Scientist: This site on the bacterial UPF0310 protein SNE_A15580 mixes lysines and arginines with exposed aromatic and aliphatic groups. How does a 66-residue minibinder cover the greasy parts while satisfying the charges?

The target sequence is: MRYWLGVVSKEHVQKGMEGGFAQVCHGKKGPLMKMVTGDGFVYYSPRVSLFGKDLCKCFTAIGTIKTGKVYQVEMTPDFHPYRIDIDYFPSQDVPIADLMDQLELTQHKSWGMQLRRGLIEICPEDFSTISKAMQL

The starting binder is: QLSREAREAYSEEELDAQFEELVREWRRERGGGEDVPFDPDAFAEVYDAAQRRFGPEIAYFIMFPQ

Predicted starting complex, target first:
Amino acid sequence: MRYWLGVVSKEHVQKGMEGGFAQVCHGKKGPLMKMVTGDGFVYYSPRVSLFGKDLCKCFTAIGTIKTGKVYQVEMTPDFHPYRIDIDYFPSQDVPIADLMDQLELTQHKSWGMQLRRGLIEICPEDFSTISKAMQL
Amino acid sequence: QLSREAREAYSEEELDAQFEELVREWRRERGGGEDVPFDPDAFAEVYDAAQRRFGPEIAYFIMFPQ
Repeated sequence: MRYWLGVVSKEHVQKGMEGGFAQVCHGKKGPLMKMVTGDGFVYYSPRVSLFGKDLCKCFTAIGTIKTGKVYQVEMTPDFHPYRIDIDYFPSQDVPIADLMDQLELTQHKSWGMQLRRGLIEICPEDFSTISKAMQL
Repeated sequence: QLSREAREAYSEEELDAQFEELVREWRRERGGGEDVPFDPDAFAEVYDAAQRRFGPEIAYFIMFPQ
């Protein structure tokens, strides 16, 4: 069982929760192809929106990979992203600042550079810590 | 919903070069040195700088090239 951290804006997370899916890395297929049914999935959001300046800096959704099937949709004639379906848990946003001393992910001095990857694999212990914080 | 033009404006190598320059400028403003942590606050400050310099669409790709 593997555990995944996706990095997207909170508004994008909300659309994924409404639709029951995850979409990361500008809609690329490759990142999603590593996921299998039952894998853990959590979102981190640096900002509320793509174009605004409002900071979020929270874990914003959490769940499990539902089917493991990667599929393509047409959002616009020019944009056909790939998605994977998620069983999202009820959760509350948790500021990453509240967990900075508890996560292996945040122990590296330059861990903020990893946010550029859009999708990161995290250890089971980090997923458990985040999950407990979001589901209180 | 990013424009097609923004998605195709730069290669990943060009986006990485712009990111590295923005980080370098950010470090200079804080007195320099590789010991300054690059945490979520640093990421937010560099993102703001990218938006001011390139506008919000290009800045998004600079910050998230993958």

Colleague: We can compare each trial with the best design so far, the reference. All the structures and binding effects are computed, and none is a laboratory measurement.

Scientist: Is mutating the binder's phenylalanine 61 to tyrosine likely to harm binding?

Colleague: No, it is predicted to be neutral. Either ring, in helix 4, rests against the target's His26, and the added hydroxyl finds no new partner. The reference keeps Phe61.

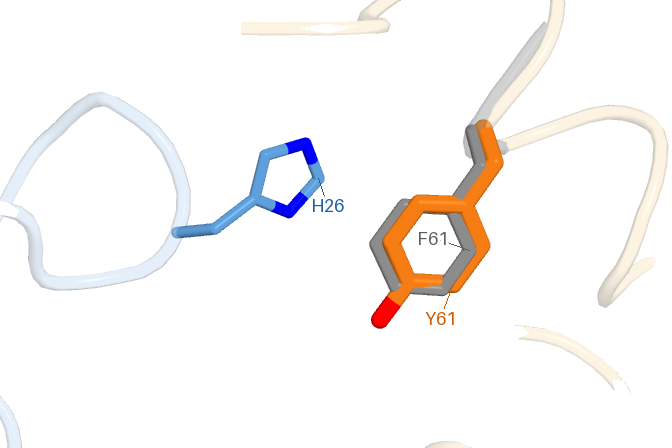
Phenylalanine 61 to tyrosine beside His26, with the old side chain gray, the new one orange and target residues blue. Throughout, dashed lines are the polar contacts of just the one model drawn; only those that persist from model to model count as bonds in the text.

Scientist: True or false: tyrosine 47 to glutamine would boost the binder's affinity.

Colleague: True, predicted affinity goes up. In helix 3, Tyr47 lies against the target's Arg47 and hydrogen-bonds to the backbone of target Leu50. Gln47 gives up that bond but both touches and hydrogen-bonds to the arginine. The binder's Ala44 gains a backbone bond to the same arginine, while its Gln51 loses a hydrogen bond there. A slimmer, neutral amide may let the arginine settle better against the helix. Gln47 enters the reference.

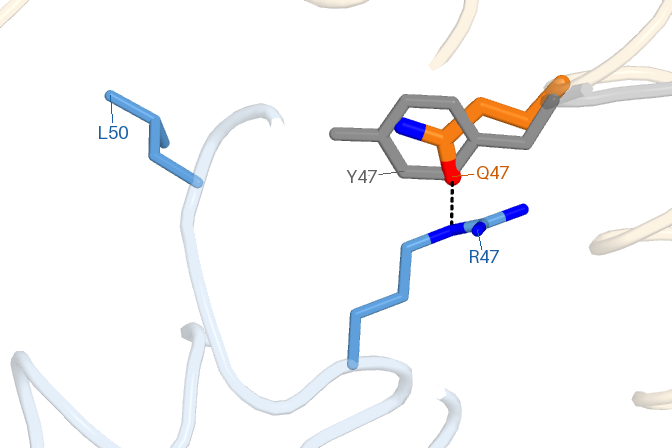
Tyrosine 47 to glutamine, with the target's Arg47 and Leu50.

Scientist: What does alanine 44 to methionine do?

Colleague: It weakens predicted binding. Ala44, also in helix 3, touches the target's Leu55. Methionine keeps this contact and the backbone bond, and extends across target Pro46, Arg47 and Lys57. However, the binder's Gln47 stops packing against that arginine, so the extra bulk may disturb a good fit. Ala44 stays.

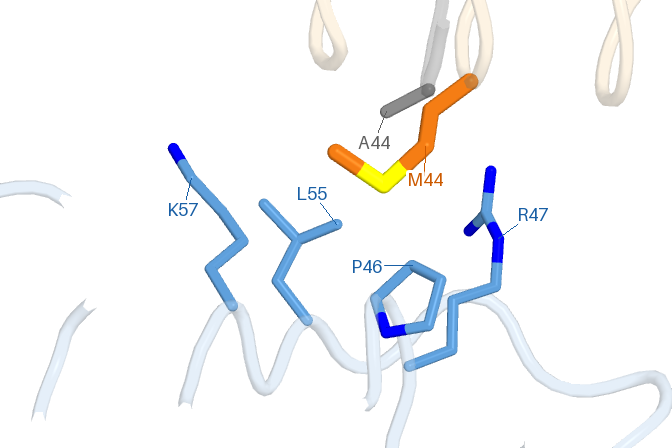
Alanine 44 to methionine among the target's Pro46, Arg47, Leu55 and Lys57.

Scientist: Would swapping the reference for the glutamine 1 to histidine variant improve it?

Colleague: No, the prediction is a lateral change. The binder's first residue loses a hydrogen bond to target His12 and finds no lasting replacement, while its Gln66 comes against target Arg117. That terminal bond seems dispensable, but the reference is unchanged.

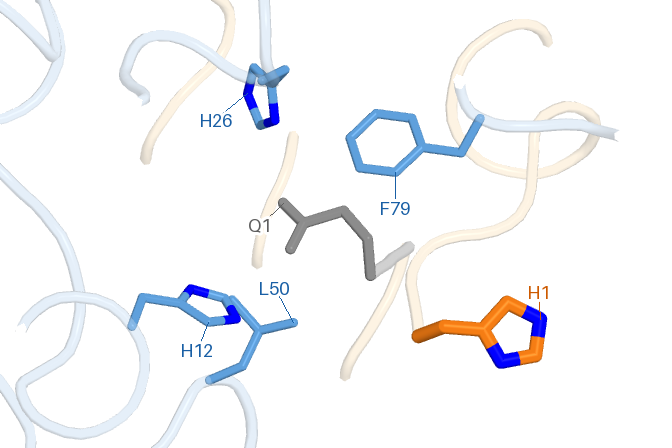
Glutamine 1 to histidine, with the target's His12, His26, Leu50 and Phe79.

Scientist: Can arginine 7 to tyrosine, arginine 30 to asparagine, proline 37 to aspartate and methionine 63 to tyrosine together be regarded as beneficial?

Colleague: No, they are predicted to be severely detrimental, and no bound arrangement can be placed with confidence. In the reference, the binder's Arg7, Pro37 and Met63 only graze target Phe79, Lys109 and Arg116, respectively, and its Arg30 has no lasting contact. Such light contacts don't explain the loss, and no single mutation can be blamed. All are dropped.

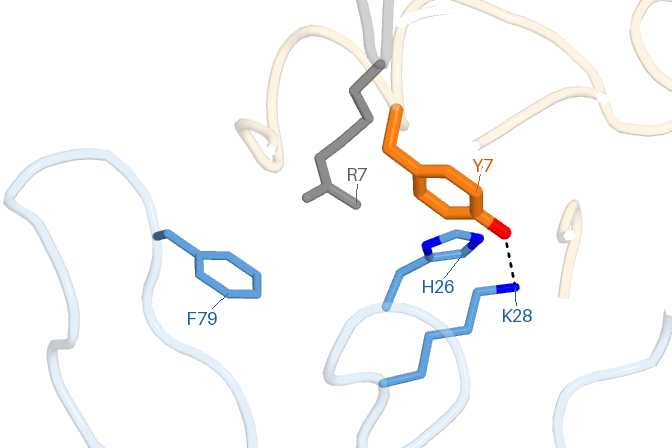
Arginine 7 to tyrosine, with the target's His26, Lys28 and Phe79.

Scientist: Suppose we introduce glutamine 47 to aspartate. What happens?

Colleague: Predicted binding decreases. Asp47 forms a salt bridge with the target's Arg47, but the binder's neighboring Asp48 loses its own bridge to it. Adjacent carboxylates may compete for the arginine, whereas glutamine can bond alongside Asp48. Gln47 stays.

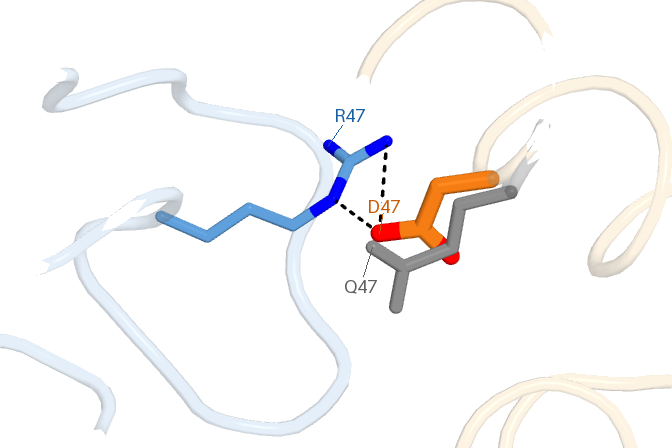
Glutamine 47 to aspartate beside the target's Arg47.

Scientist: Is proline 40 to aspartate likely to be harmful?

Colleague: No, it is predicted to be beneficial. Pro40, early in helix 3, leans on the target's Trp111. Aspartate keeps that contact and adds a salt bridge to target Lys57. The binder's preceding loop also engages Trp111, through a backbone bond from Phe38 and packing from Asp39, although its Ala44 leaves target Leu55. Pairing with the lysine and a closer-fitting loop plausibly both help. Asp40 joins the reference.

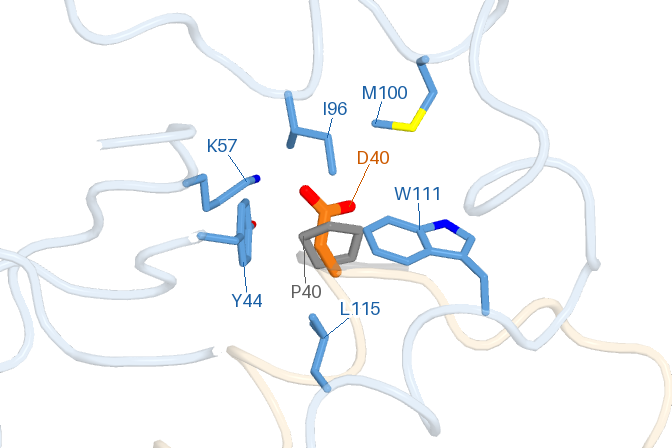
Proline 40 to aspartate, with target residues including Tyr44, Lys57 and Trp111.

Scientist: True or false: phenylalanine 19, phenylalanine 38 and aspartate 39 each to tyrosine, plus glutamine 66 to threonine, would boost affinity.

Colleague: False; predicted affinity goes down. The binder's Tyr19 and Tyr38 keep the phenylalanines' contacts, including target Met113. Its Tyr39 adds contact with target Lys109, and Thr66 remains peripheral. Elsewhere, binder Asp40 stops packing against target Lys57, and binder Phe64 leaves target Leu115. Larger side chains may shift the fit, but the cause isn't isolated. None is kept.

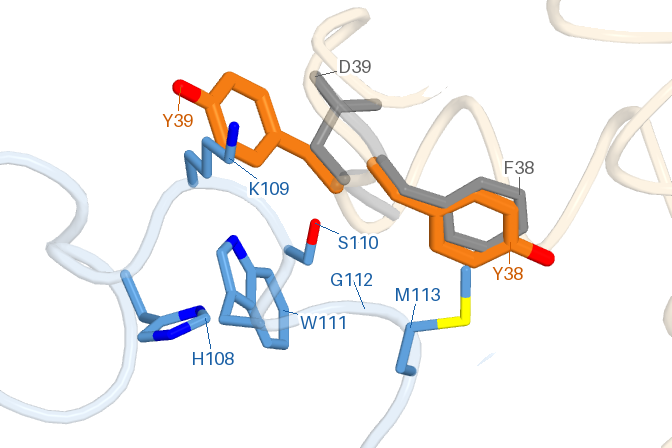
Phenylalanine 38 and aspartate 39 to tyrosine, beside the target's stretch from His108 to Met113.

Scientist: With Asp40 in place, what does glutamine 1 to histidine do?

Colleague: Nothing notable; predicted binding holds steady. Here Gln1 only brushes the target, while histidine settles against target Phe79. A ring contact at a probably mobile chain end may be worth little. Gln1 remains.

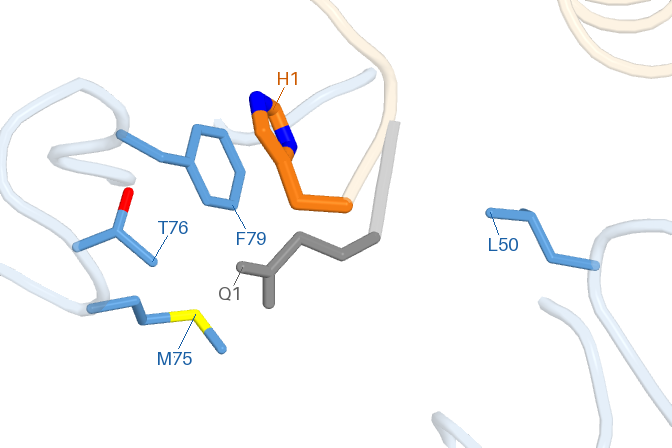
Glutamine 1 to histidine, with the target's Leu50, Met75, Thr76 and Phe79.

Scientist: Would the glutamine 66 to asparagine variant improve on the reference?

Colleague: No, it is modelled as a lateral move. The binder's last residue goes from skimming the target's Cys25, His26, Lys28 and Arg117 to making a backbone hydrogen bond with His26. That apparently isn't enough, and Gln66 stays.

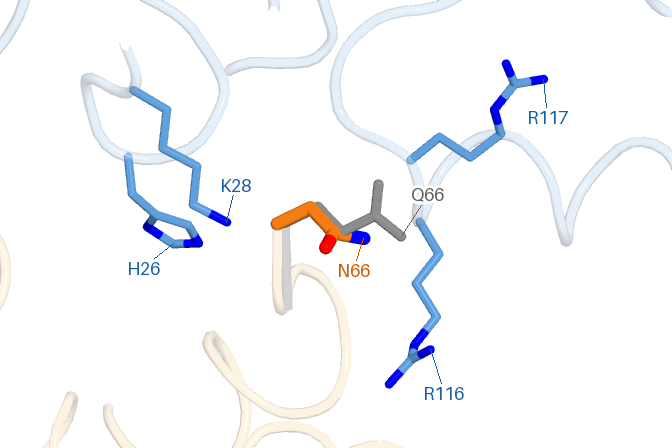
Glutamine 66 to asparagine, with the target's His26, Lys28, Arg116 and Arg117.

Scientist: Can aspartate 35 to glutamate be regarded as beneficial?

Colleague: No, it is predicted to be inconsequential. Asp35, in the loop before helix 3, forms a salt bridge with target Lys109, which the longer glutamate hardly reaches. The bridge seems to contribute little, perhaps because water competes for it. Asp35 is retained.

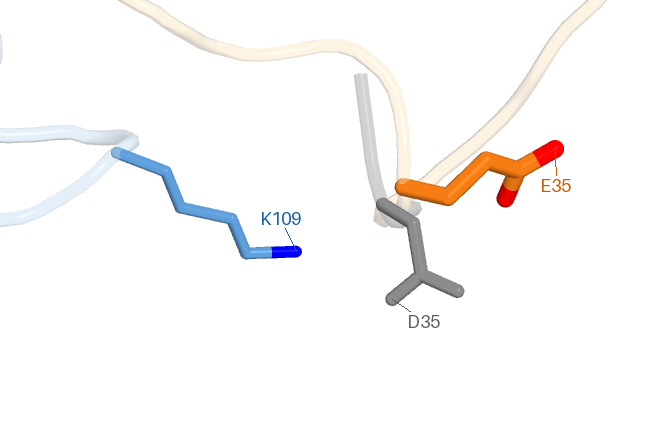
Aspartate 35 to glutamate near the target's Lys109.

Scientist: What happens if we introduce phenylalanine 38 to alanine, with aspartate 40, aspartate 48 and glutamine 66 each to glutamate?

Colleague: Predicted binding decreases sharply. Ala38 loses the ring's packing on target Ser110, Gly112 and Met113, and the backbone bond to target Lys109. Glu40 hydrogen-bonds to target Tyr44 but gives up Trp111 and the Lys57 salt bridge. Glu48 loses the bridge to target Arg47, while Glu66 touches target Arg117. The binder's Val23 and Phe43 also leave target Met113 and Leu115. Lost hydrophobic cover and displaced charges could both matter, so no mutation takes the blame alone. The reference stands.

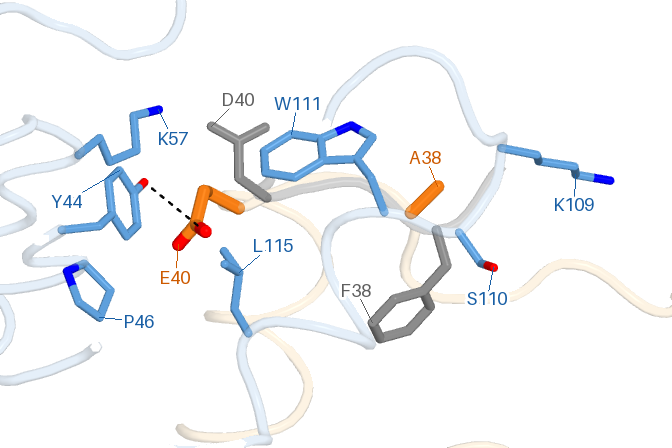
Aspartate 40 to glutamate and phenylalanine 38 to alanine, with target residues including Tyr44, Lys57, Ser110 and Trp111.

Scientist: Is glutamine 66 to glutamate alone likely to be harmful?

Colleague: No, it is predicted to be neutral. Glu66 lies against target Arg117 without forming a salt bridge, and the binder's Phe64 trades target Arg116 for Pro46. This suggests that the previous loss arises mainly from the other mutations. Gln66 stays.

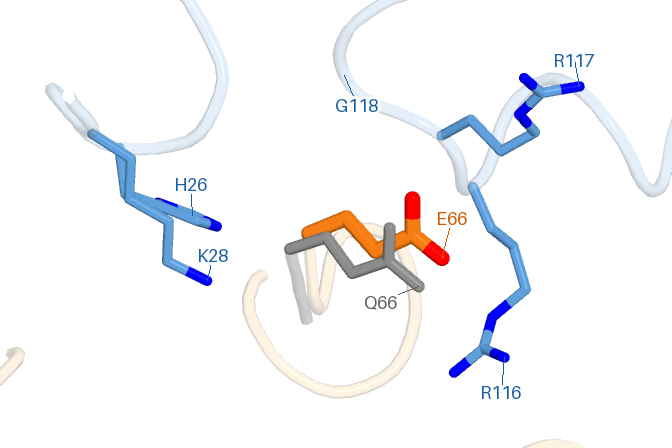
Glutamine 66 to glutamate, with target residues including His26, Arg116 and Arg117.

Scientist: True or false: glutamine 1 to histidine, leucine 15 to lysine, glutamine 18 to isoleucine and glutamine 66 to asparagine together would boost affinity.

Colleague: True, computed affinity rises. His1 again meets target Phe79, and Asn66 bonds to target His26. In helix 2, Leu15 only grazes target Arg116, whereas Lys15 makes a backbone hydrogen bond to it. Neither Gln18 nor Ile18 has a lasting target contact. Binder Asp40 gains a hydrogen bond to target Tyr44, though it and binder Phe64 lose some packing. Since each terminal mutation is neutral alone, the gain may come from helix 2 or from the combination. All are carried into the reference.

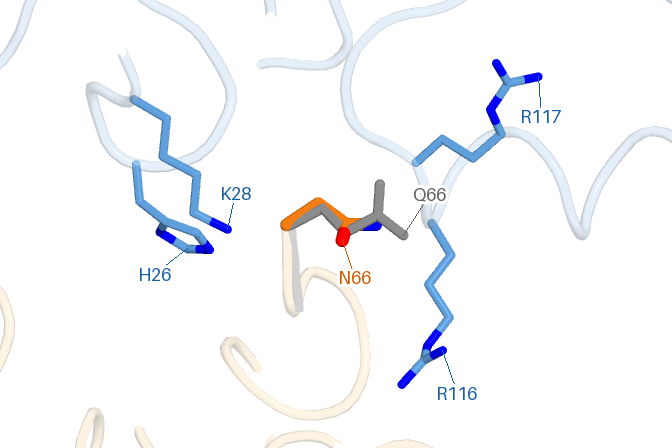
Glutamine 66 to asparagine, with the target's His26, Lys28, Arg116 and Arg117.

Scientist: What does glutamate 12 to leucine do?

Colleague: Predicted binding holds steady. Glu12, in helix 2, bridges to target Lys28 in the starting design, but in this reference it has no lasting partner, and neither does leucine. Glu12 stays.

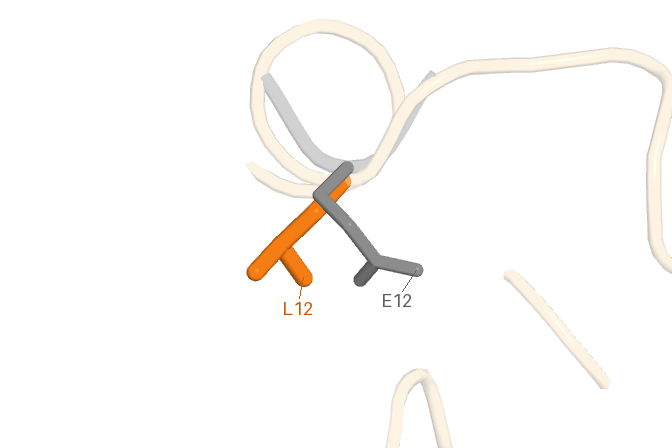
Glutamate 12 to leucine, with no target residue close enough to be drawn.

Scientist: Would aspartate 35 to glutamate improve on this reference?

Colleague: No, the prediction is again lateral. Both acids now only brush target Lys109. Binder Arg27 gains a hydrogen bond to target Ser110, while binder Glu34 loses its backbone bond to Lys109, perhaps an even trade. Asp35 stays.

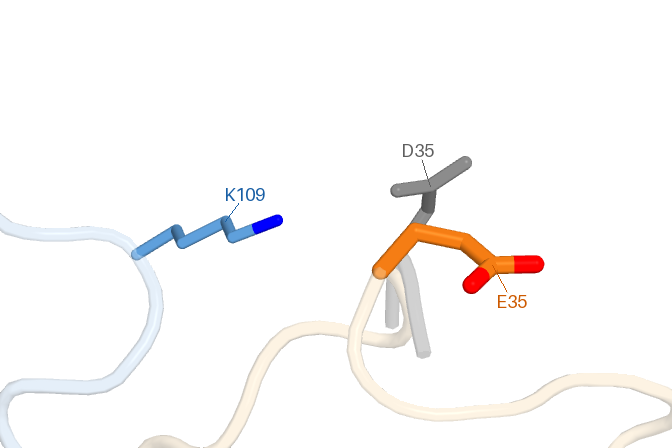
Aspartate 35 to glutamate beside the target's Lys109.

Scientist: Which design comes out best overall?

Colleague: The one carrying His1, Lys15, Ile18, Asp40, Gln47 and Asn66. It is predicted to bind far better than the start, with a confidently modelled interface.

Its sequence is: HLSREAREAYSEEEKDAIFEELVREWRRERGGGEDVPFDDDAFAEVQDAAQRRFGPEIAYFIMFPN

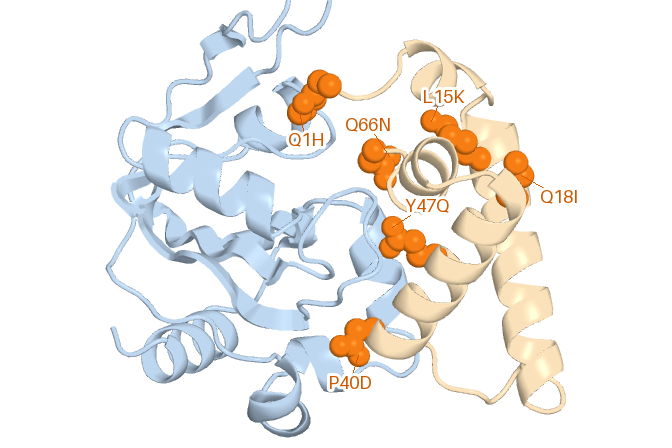
The final complex, with the target pale blue, the binder pale orange and side chains that differ from the start as orange spheres.

Scientist: So what does this target want from a binder?

Colleague: The predictions favor hydrophobic cover bordered by precisely placed polar groups. The binder's Phe19, Val23 and Phe38 cover target Met113, and its Phe43 meets Leu115. Phe38 also bonds backbone to backbone with the target's Lys109, Trp111 and Gly112. Binder Leu2 and Tyr60 lie on target Leu50 and Phe51, and an aromatic ring at binder position 61 meets target His26. Many of these contacts are never tested singly.

The clearest predicted preferences are in binder helix 3: aspartate at 40, joining Asp41 at target Lys57; a small residue at 44; and neutral glutamine at 47, sharing target Arg47 with Asp48. Binder Asp16 pairs with target Arg116, while single changes at binder positions 1, 12, 35 and 66 matter little.

The predictions argue against bulk at 44, a further acid at 47, and removing the ring at 38 while lengthening the acids at 40 and 48. Here, an added contact or salt bridge can cost more than it gains when it displaces a neighbor's.